# Minibinder swaps against a Thermotoga sigma-70 region 2 protein

The target is an RNA polymerase sigma-70 region 2 domain-containing protein from Thermotoga.

Target sequence: MPDHIRRKLENTKDEDLSIDLLFQKYEPDLKKKAGHFFKKFGYKFISYEDLYQTICYLFCYAHKLWDKDKGEFEPYFRCIVNRKMNDIVAGKTPPRCCDYPFNVLKPEYLKEPCYPEDLDDEKIEN

Starting binder: MKLFSLKEVIEAGEKFGKKEPIYEQAKEKGSPISLNELRSMLNKEVGRNVSIPEIFTSIKEVL

Here is the predicted structure of the unmutated complex.
Amino acid sequence: MPDHIRRKLENTKDEDLSIDLLFQKYEPDLKKKAGHFFKKFGYKFISYEDLYQTICYLFCYAHKLWDKDKGEFEPYFRCIVNRKMNDIVAGKTPPRCCDYPFNVLKPEYLKEPCYPEDLDDEKIEN
Amino acid sequence: MKLFSLKEVIEAGEKFGKKEPIYEQAKEKGSPISLNELRSMLNKEVGRNVSIPEIFTSIKEVL
Repeated sequence: MPDHIRRKLENTKDEDLSIDLLFQKYEPDLKKKAGHFFKKFGYKFISYEDLYQTICYLFCYAHKLWDKDKGEFEPYFRCIVNRKMNDIVAGKTPPRCCDYPFNVLKPEYLKEPCYPEDLDDEKIEN
Repeated sequence: MKLFSLKEVIEAGEKFGKKEPIYEQAKEKGSPISLNELRSMLNKEVGRNVSIPEIFTSIKEVL
């Protein structure tokens, strides 16, 4: 990482960073999370790339939903990524219990969708 | 893997100022287009490594 970017990331609050700069700031953490899930659950995924793309999507999703008046970005995106990744590796798909709209697991690990009343992600706070 | 419709691919191409060449490549490949395929097309036309977040944020209906 260039020194001027690293300095900017250190001197600027997350609320004032673009999604691209936030991604540069947290990408090492996202890669570490992807490695963790791949080690434990990689056998369920079609590929590592699908897993990493999923985590990147959830990062962007968390940033879109983040309310800076309610808390800091870092704990919020970690909560969203962990919660949604756990749902995904369990085989859950939208619209049930996960906002991730893509099937990235091998077919034998997917659950059939069921639609009781279980999509309350709007109640998740920062 | 995220699969993109032709509409989503065109929207991404438009956001990067490359609507026509991206549309023509997507028509040749046929829909749906994978994220890896879309990223490859964008990297070629934009002339740099387009990040995954840039692609997801370029298409309003994806997030």

Every structure and binding outcome here is computed rather than measured.

## Helix 4 and the supporting fold

Round 1. Binder S51, in the loop before helix 4, only grazes target D20. What does the swap S51H do?

Prediction: The variant is predicted to bind worse than the start, which remains the current lead until a variant beats it. No reliable binding position emerges, perhaps because histidine is too bulky here.

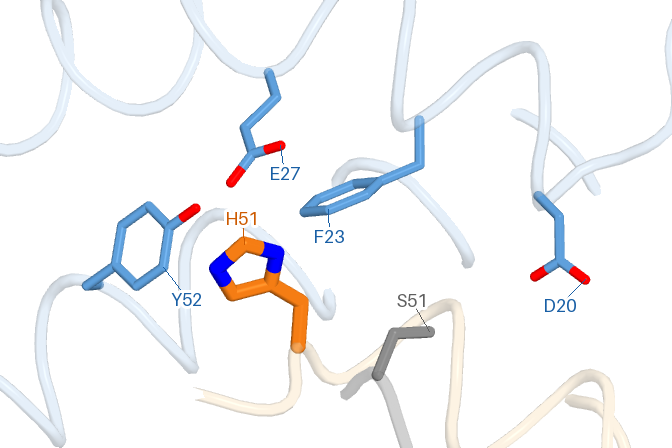
S51H near target D20, F23, E27 and Y52, with the old side chain gray, the new one orange and target residues blue. Only one of the repeated predictions is pictured each time, with dashes for its possible hydrogen bonds; a bond that most other predictions lack is treated as absent in the text.

Round 2. Binder P53, early in helix 4, rests against target F23 and C60. How does P53Y fare?

Prediction: The predicted effect is negative. The complex is too uncertain to assign contacts, but a large aromatic ring may not fit where compact proline sits.

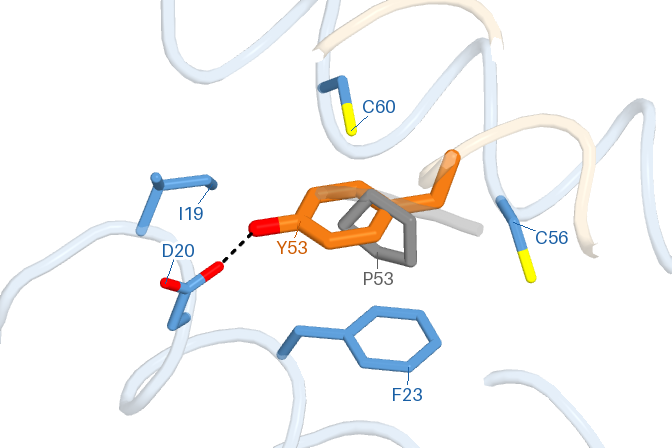
P53Y with target I19, D20, F23, C56 and C60.

Round 3. What if P53I puts a branched hydrocarbon in place of that proline, beside target F23 and C60?

Prediction: This is a predicted loss, with no dependable placement on the target. Hydrophobicity alone seems insufficient, so proline's shape or its restraint on the backbone may matter.

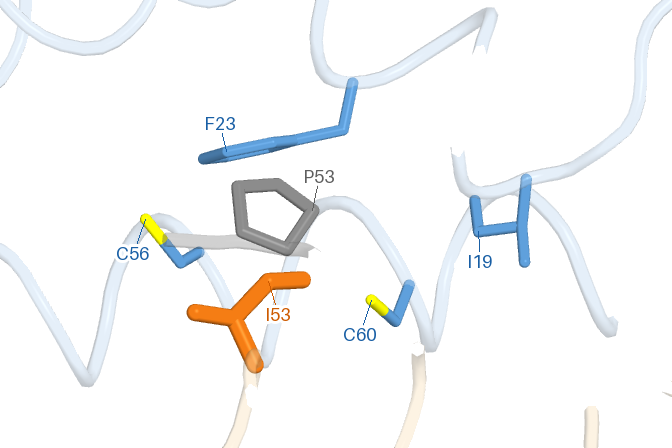
P53I beside target I19, F23, C56 and C60.

Round 4. Binder I10, in helix 1, has no lasting contact with the target. What follows from trimming it by one carbon with I10V?

Prediction: The swap is computed to be favorable and joins the current lead. V10 also stays off the target, but binder M1 now lies against target E49 and Q53. The benefit is presumably indirect, and contacts at position 10 do not explain it.

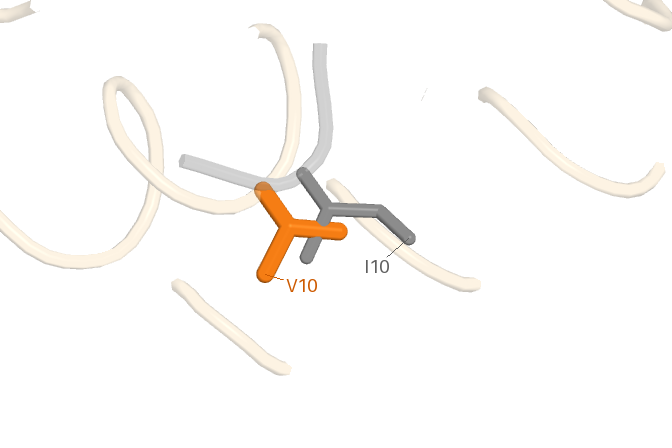
I10V, with no target residue close enough to draw.

Round 5. In the current lead, T57 of helix 4 touches target I19 and C60. What is the effect of T57M?

Prediction: A predicted loss follows. M57 only brushes I19, and binder S51 loses a contact with target F23. The short, branched threonine probably fits this spot more snugly than a long, flexible chain.

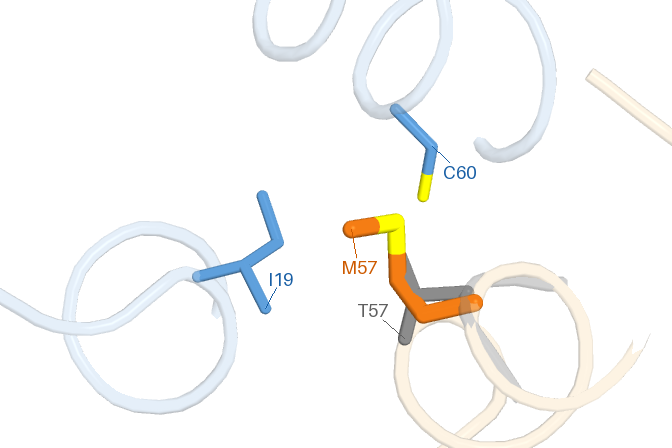
T57M with target I19 and C60.

## The N-terminus and helices 2 to 4

Round 6. Binder M1 lies against target E49 and Q53, with a backbone hydrogen bond to target D50. What happens with M1D?

Prediction: The predicted effect is strongly negative, and the binder's placement becomes uncertain. Aspartate likely sacrifices methionine's packing while bringing a repelling negative charge toward E49 and D50.

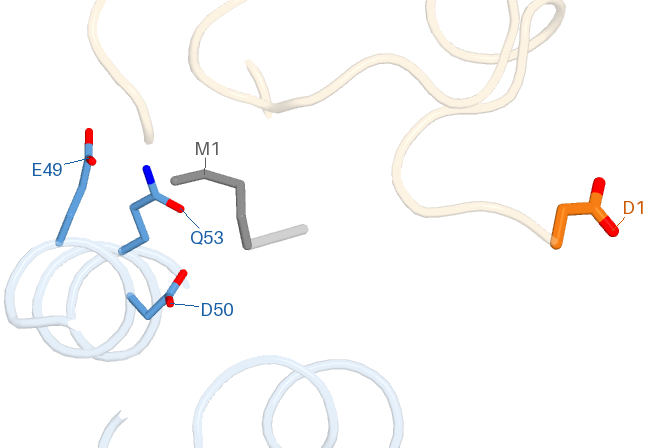
M1D laid onto the earlier design's pose, with target E49, D50 and Q53.

Round 7. Binder F56, in helix 4, presses against target C56, Y57 and C60. How does F56E compare?

Prediction: It is predicted to bind far worse. No trustworthy complex emerges, plausibly because a carboxylate is costly to bury against this largely nonpolar patch and cannot replace the ring's packing.

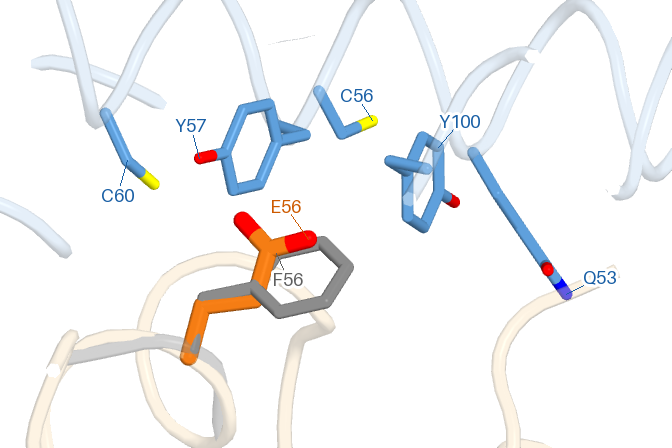
F56E overlaid on the earlier design's pose, with target Q53, C56, Y57, C60 and Y100.

Round 8. Neither binder Q25 in helix 2 nor V46 in helix 3 touches the target consistently. What does Q25E/V46L do?

Prediction: The pair brings a large predicted loss and leaves the binding position unresolved. Contacts offer no explanation. The binder's own fold may be disturbed, but neither swap can be singled out.

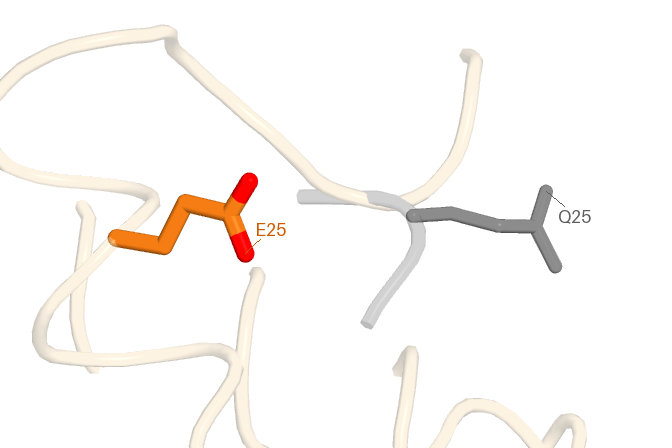
Q25E laid onto the earlier design's pose, with no target residue near enough to show.

Round 9. Binder M1 still meets target E49, D50 and Q53. What about a small, neutral residue, as in M1S?

Prediction: This is computed to be unfavorable. S1 only skims D50, binder N36 loses its hydrogen bond to Q53, and binder T57 leaves target I19. Serine is probably too short to supply methionine's packing.

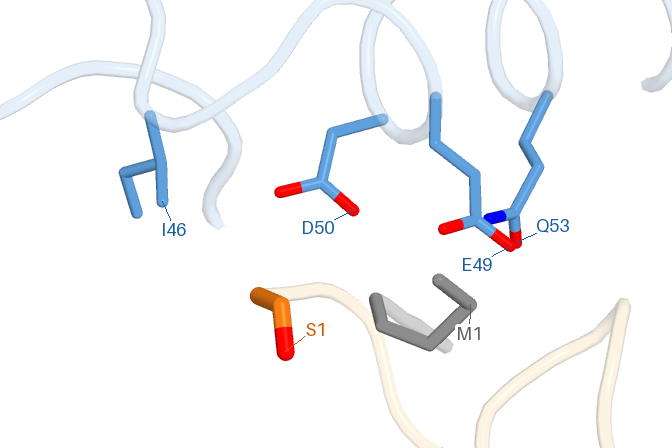
M1S with target I46, E49, D50 and Q53.

Round 10. Binder L35, in helix 3, leans on target Q53. What comes of L35H?

Prediction: The predicted loss is large, and the variant cannot be placed with confidence. Although glutamine has a polar tip, its carbon stem may suit leucine better than a rigid, polar ring.

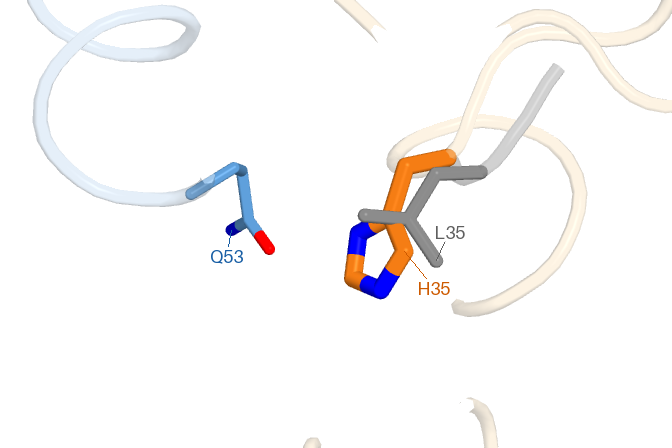
L35H beside target Q53.

Round 11. Binder P53 sits on target F23 and C60. How does the small side chain of P53S do there?

Prediction: The variant is predicted to bind worse, with no settled arrangement on the target. Large, branched and small replacements all trail proline, suggesting that its particular ring geometry matters more than size alone.

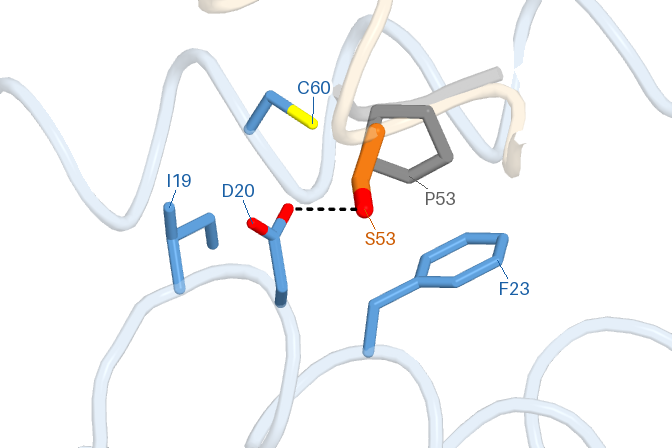
P53S with target I19, D20, F23 and C60.

## The chain ends and neighboring helix contacts

Round 12. Binder F56 contacts target C56, Y57 and C60. The binder's terminal L63 also touches Y57 and C60, and has a backbone hydrogen bond to target K64. What does F56Y/L63A do?

Prediction: Together the swaps are computed to be strongly unfavorable, and the new contacts are uncertain. Burying tyrosine's hydroxyl, losing leucine's bulk, or both could be responsible.

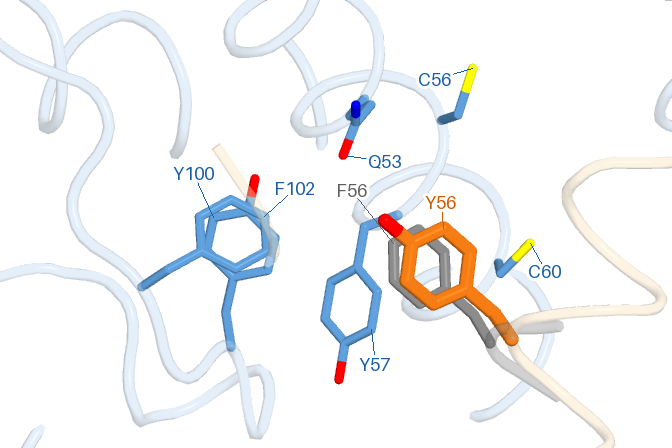
F56Y among target Q53, C56, Y57, C60, Y100 and F102.

Round 13. Binder M1 packs against target E49 and Q53 and has its backbone bond to D50. What changes with the neutral amide of M1N?

Prediction: The predicted effect is negative. N1 keeps the backbone bond but loses the packing. The loss is milder than with similarly sized aspartate, which supports the idea that negative charge carries an extra cost here.

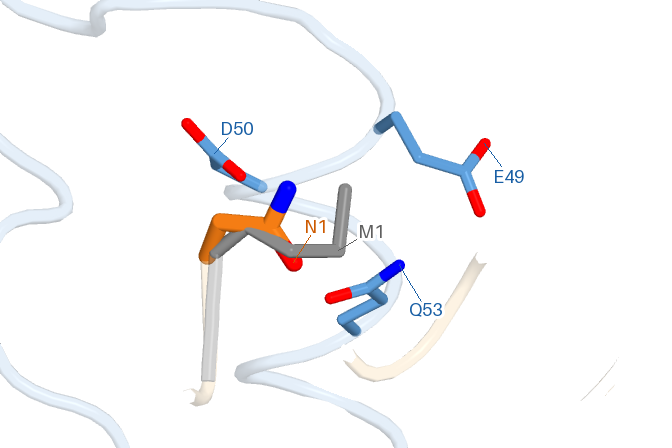
M1N near target E49, D50 and Q53.

Round 14. Binder L63 lies on target Y57 and C60, with a backbone hydrogen bond to K64. How does L63F fare?

Prediction: It is predicted to bind worse. F63 spreads across target Y57, C60, Y61 and K64, but the hydrogen bond disappears. Binder V62 also stops packing against Y57, and binder M1 against target E49. The ring may gain its wider reach by displacing more useful contacts.

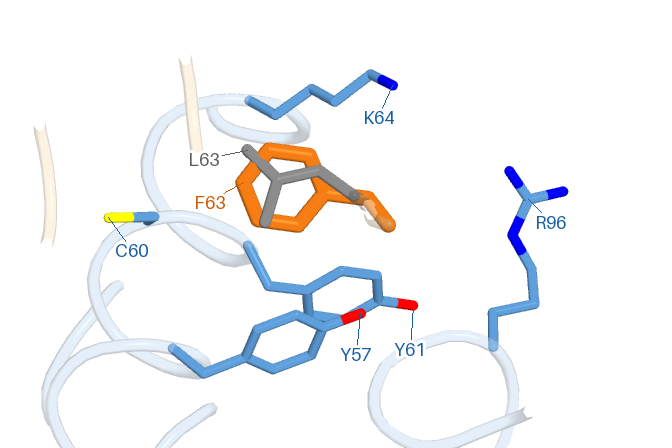
L63F with target Y57, C60, Y61, K64 and R96.

Round 15. Binder M1 meets target E49, D50 and Q53, while binder E54 in helix 4 touches the like-charged target D20. What is the result of M1R/E54D?

Prediction: The result is a large predicted loss, without a credible bound structure. Arginine might be expected to suit its acidic neighbors, so charge alone does not explain this. Its shape or the shorter acid at binder position 54 could be at fault.

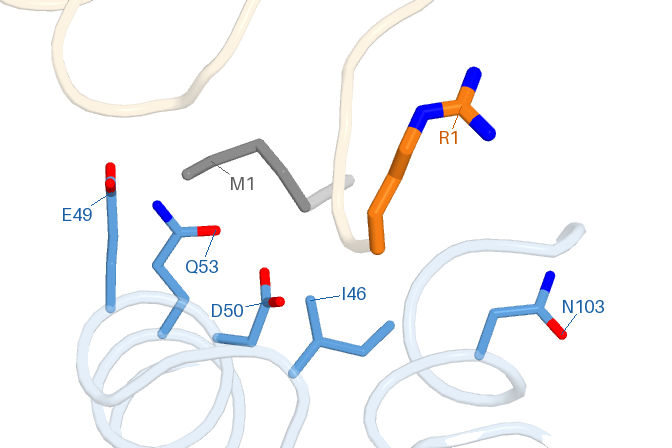
M1R with target I46, E49, D50, Q53 and N103.

Round 16. Binder N36, in helix 3, forms hydrogen bonds to target E49 and Q53. What does N36L do?

Prediction: The swap is computed to be unfavorable, and the binder's position is left in doubt. Leucine is close to asparagine in size, but its side chain cannot form hydrogen bonds, which likely accounts for the loss.

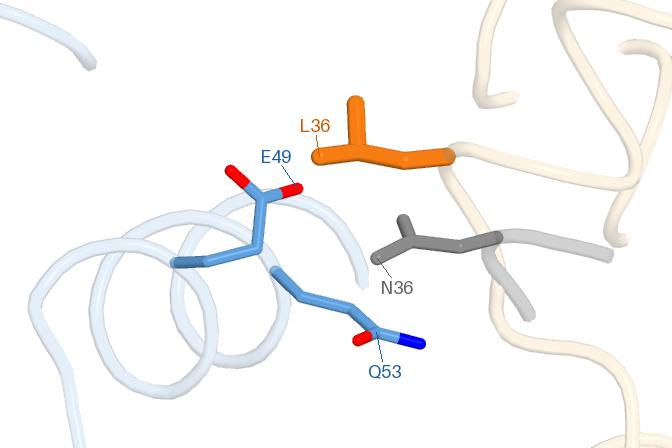
N36L beside target E49 and Q53.

## The N-terminal loop and helix 1

Round 17. Binder K2, in the opening loop, rests on target Y100. What happens with K2I?

Prediction: This is a predicted gain, and K2I joins I10V in the current lead. The binder shifts, and I2 settles against target Q53 and F102. Binder L3 takes over the Y100 contact, while binder S5 touches and hydrogen-bonds to target D99. In exchange, binder M1 gives up packing against target E49 and Q53, and binder S51 leaves target F23. A branched hydrophobic residue seems to seat the loop better overall.

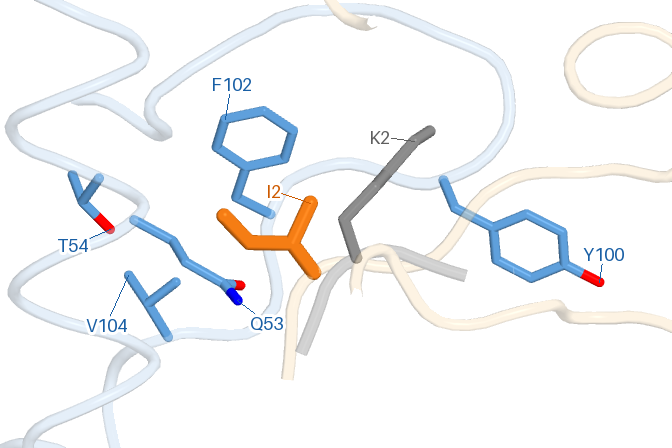
K2I with target Q53, T54, Y100, F102 and V104.

Round 18. Binder F4, in the same loop, makes only glancing contact with target R96 and Y100. How does F4L compare?

Prediction: The predicted effect is negative. L4 grazes the same residues, and binder T57 gains a contact with target I19, so the contacts do not account for the loss. The ring may help shape the loop.

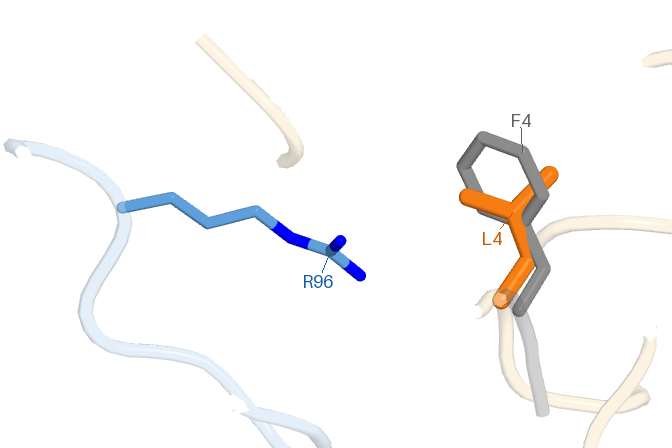
F4L near target R96.

Round 19. Binder M1 now makes backbone hydrogen bonds with target D50 and N103. Binder E8, in helix 1, forms a salt bridge with target R96 but also touches the like-charged target D99. What does M1K/E8Q do?

Prediction: The variant is predicted to bind better and becomes the current lead. K1 forms a salt bridge with D50 and keeps the backbone bond to N103, while Q8 has no persistent target contact. The new charge pair, relief of repulsion at D99, or both may outweigh the lost R96 bridge. Methionine may also be easier to replace now that its packing is already gone.

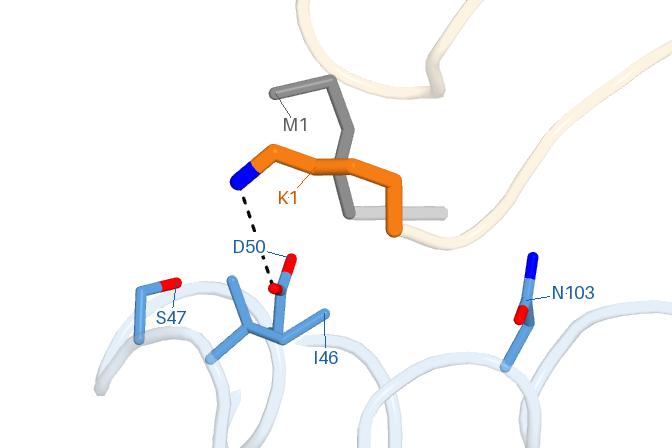
M1K with target I46, S47, D50 and N103.

## The whole interface

The best design overall carries M1K/K2I/E8Q/I10V. It is predicted to bind far better than the start, and its interface is modelled with confidence.

Final binder: KILFSLKQVVEAGEKFGKKEPIYEQAKEKGSPISLNELRSMLNKEVGRNVSIPEIFTSIKEVL

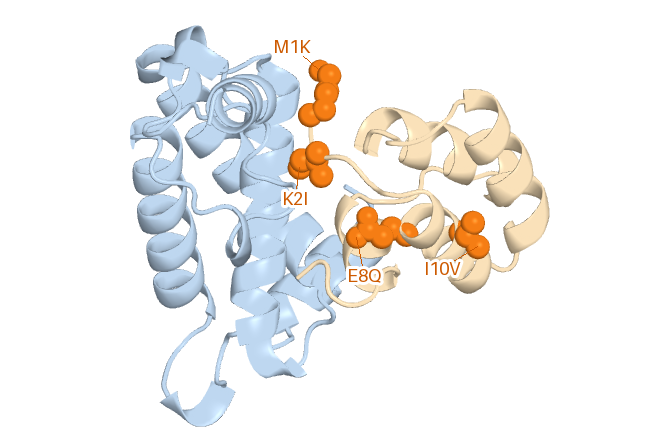
The final complex, with the target pale blue, the binder pale orange and side chains that differ from the start as orange spheres.

On the target's nonpolar patch of I19, F23, C56, Y57 and C60, the predictions favor closely fitting side chains: proline at binder position 53, phenylalanine at 56, threonine over methionine at 57, and leucine at 63, whose backbone also bonds to target K64. Binder I52 and V62 add packing there, though neither is varied.

Around target E49 and Q53, they favor leucine at binder position 35 for packing and asparagine at 36 for hydrogen bonds. In the binder's opening loop, they favor isoleucine at 2, with L3 against target Y100, and phenylalanine at 4. Lysine at 1, facing target D50, is favored in combination with glutamine at 8. Valine at 10 appears to help indirectly.

The predictions argue against an acid at binder position 1 or 56, short polar residues at 1, histidine at 35 or 51, and extra bulk at 53 or 63. Positions away from the target also call for care, as the large predicted loss from Q25E/V46L shows.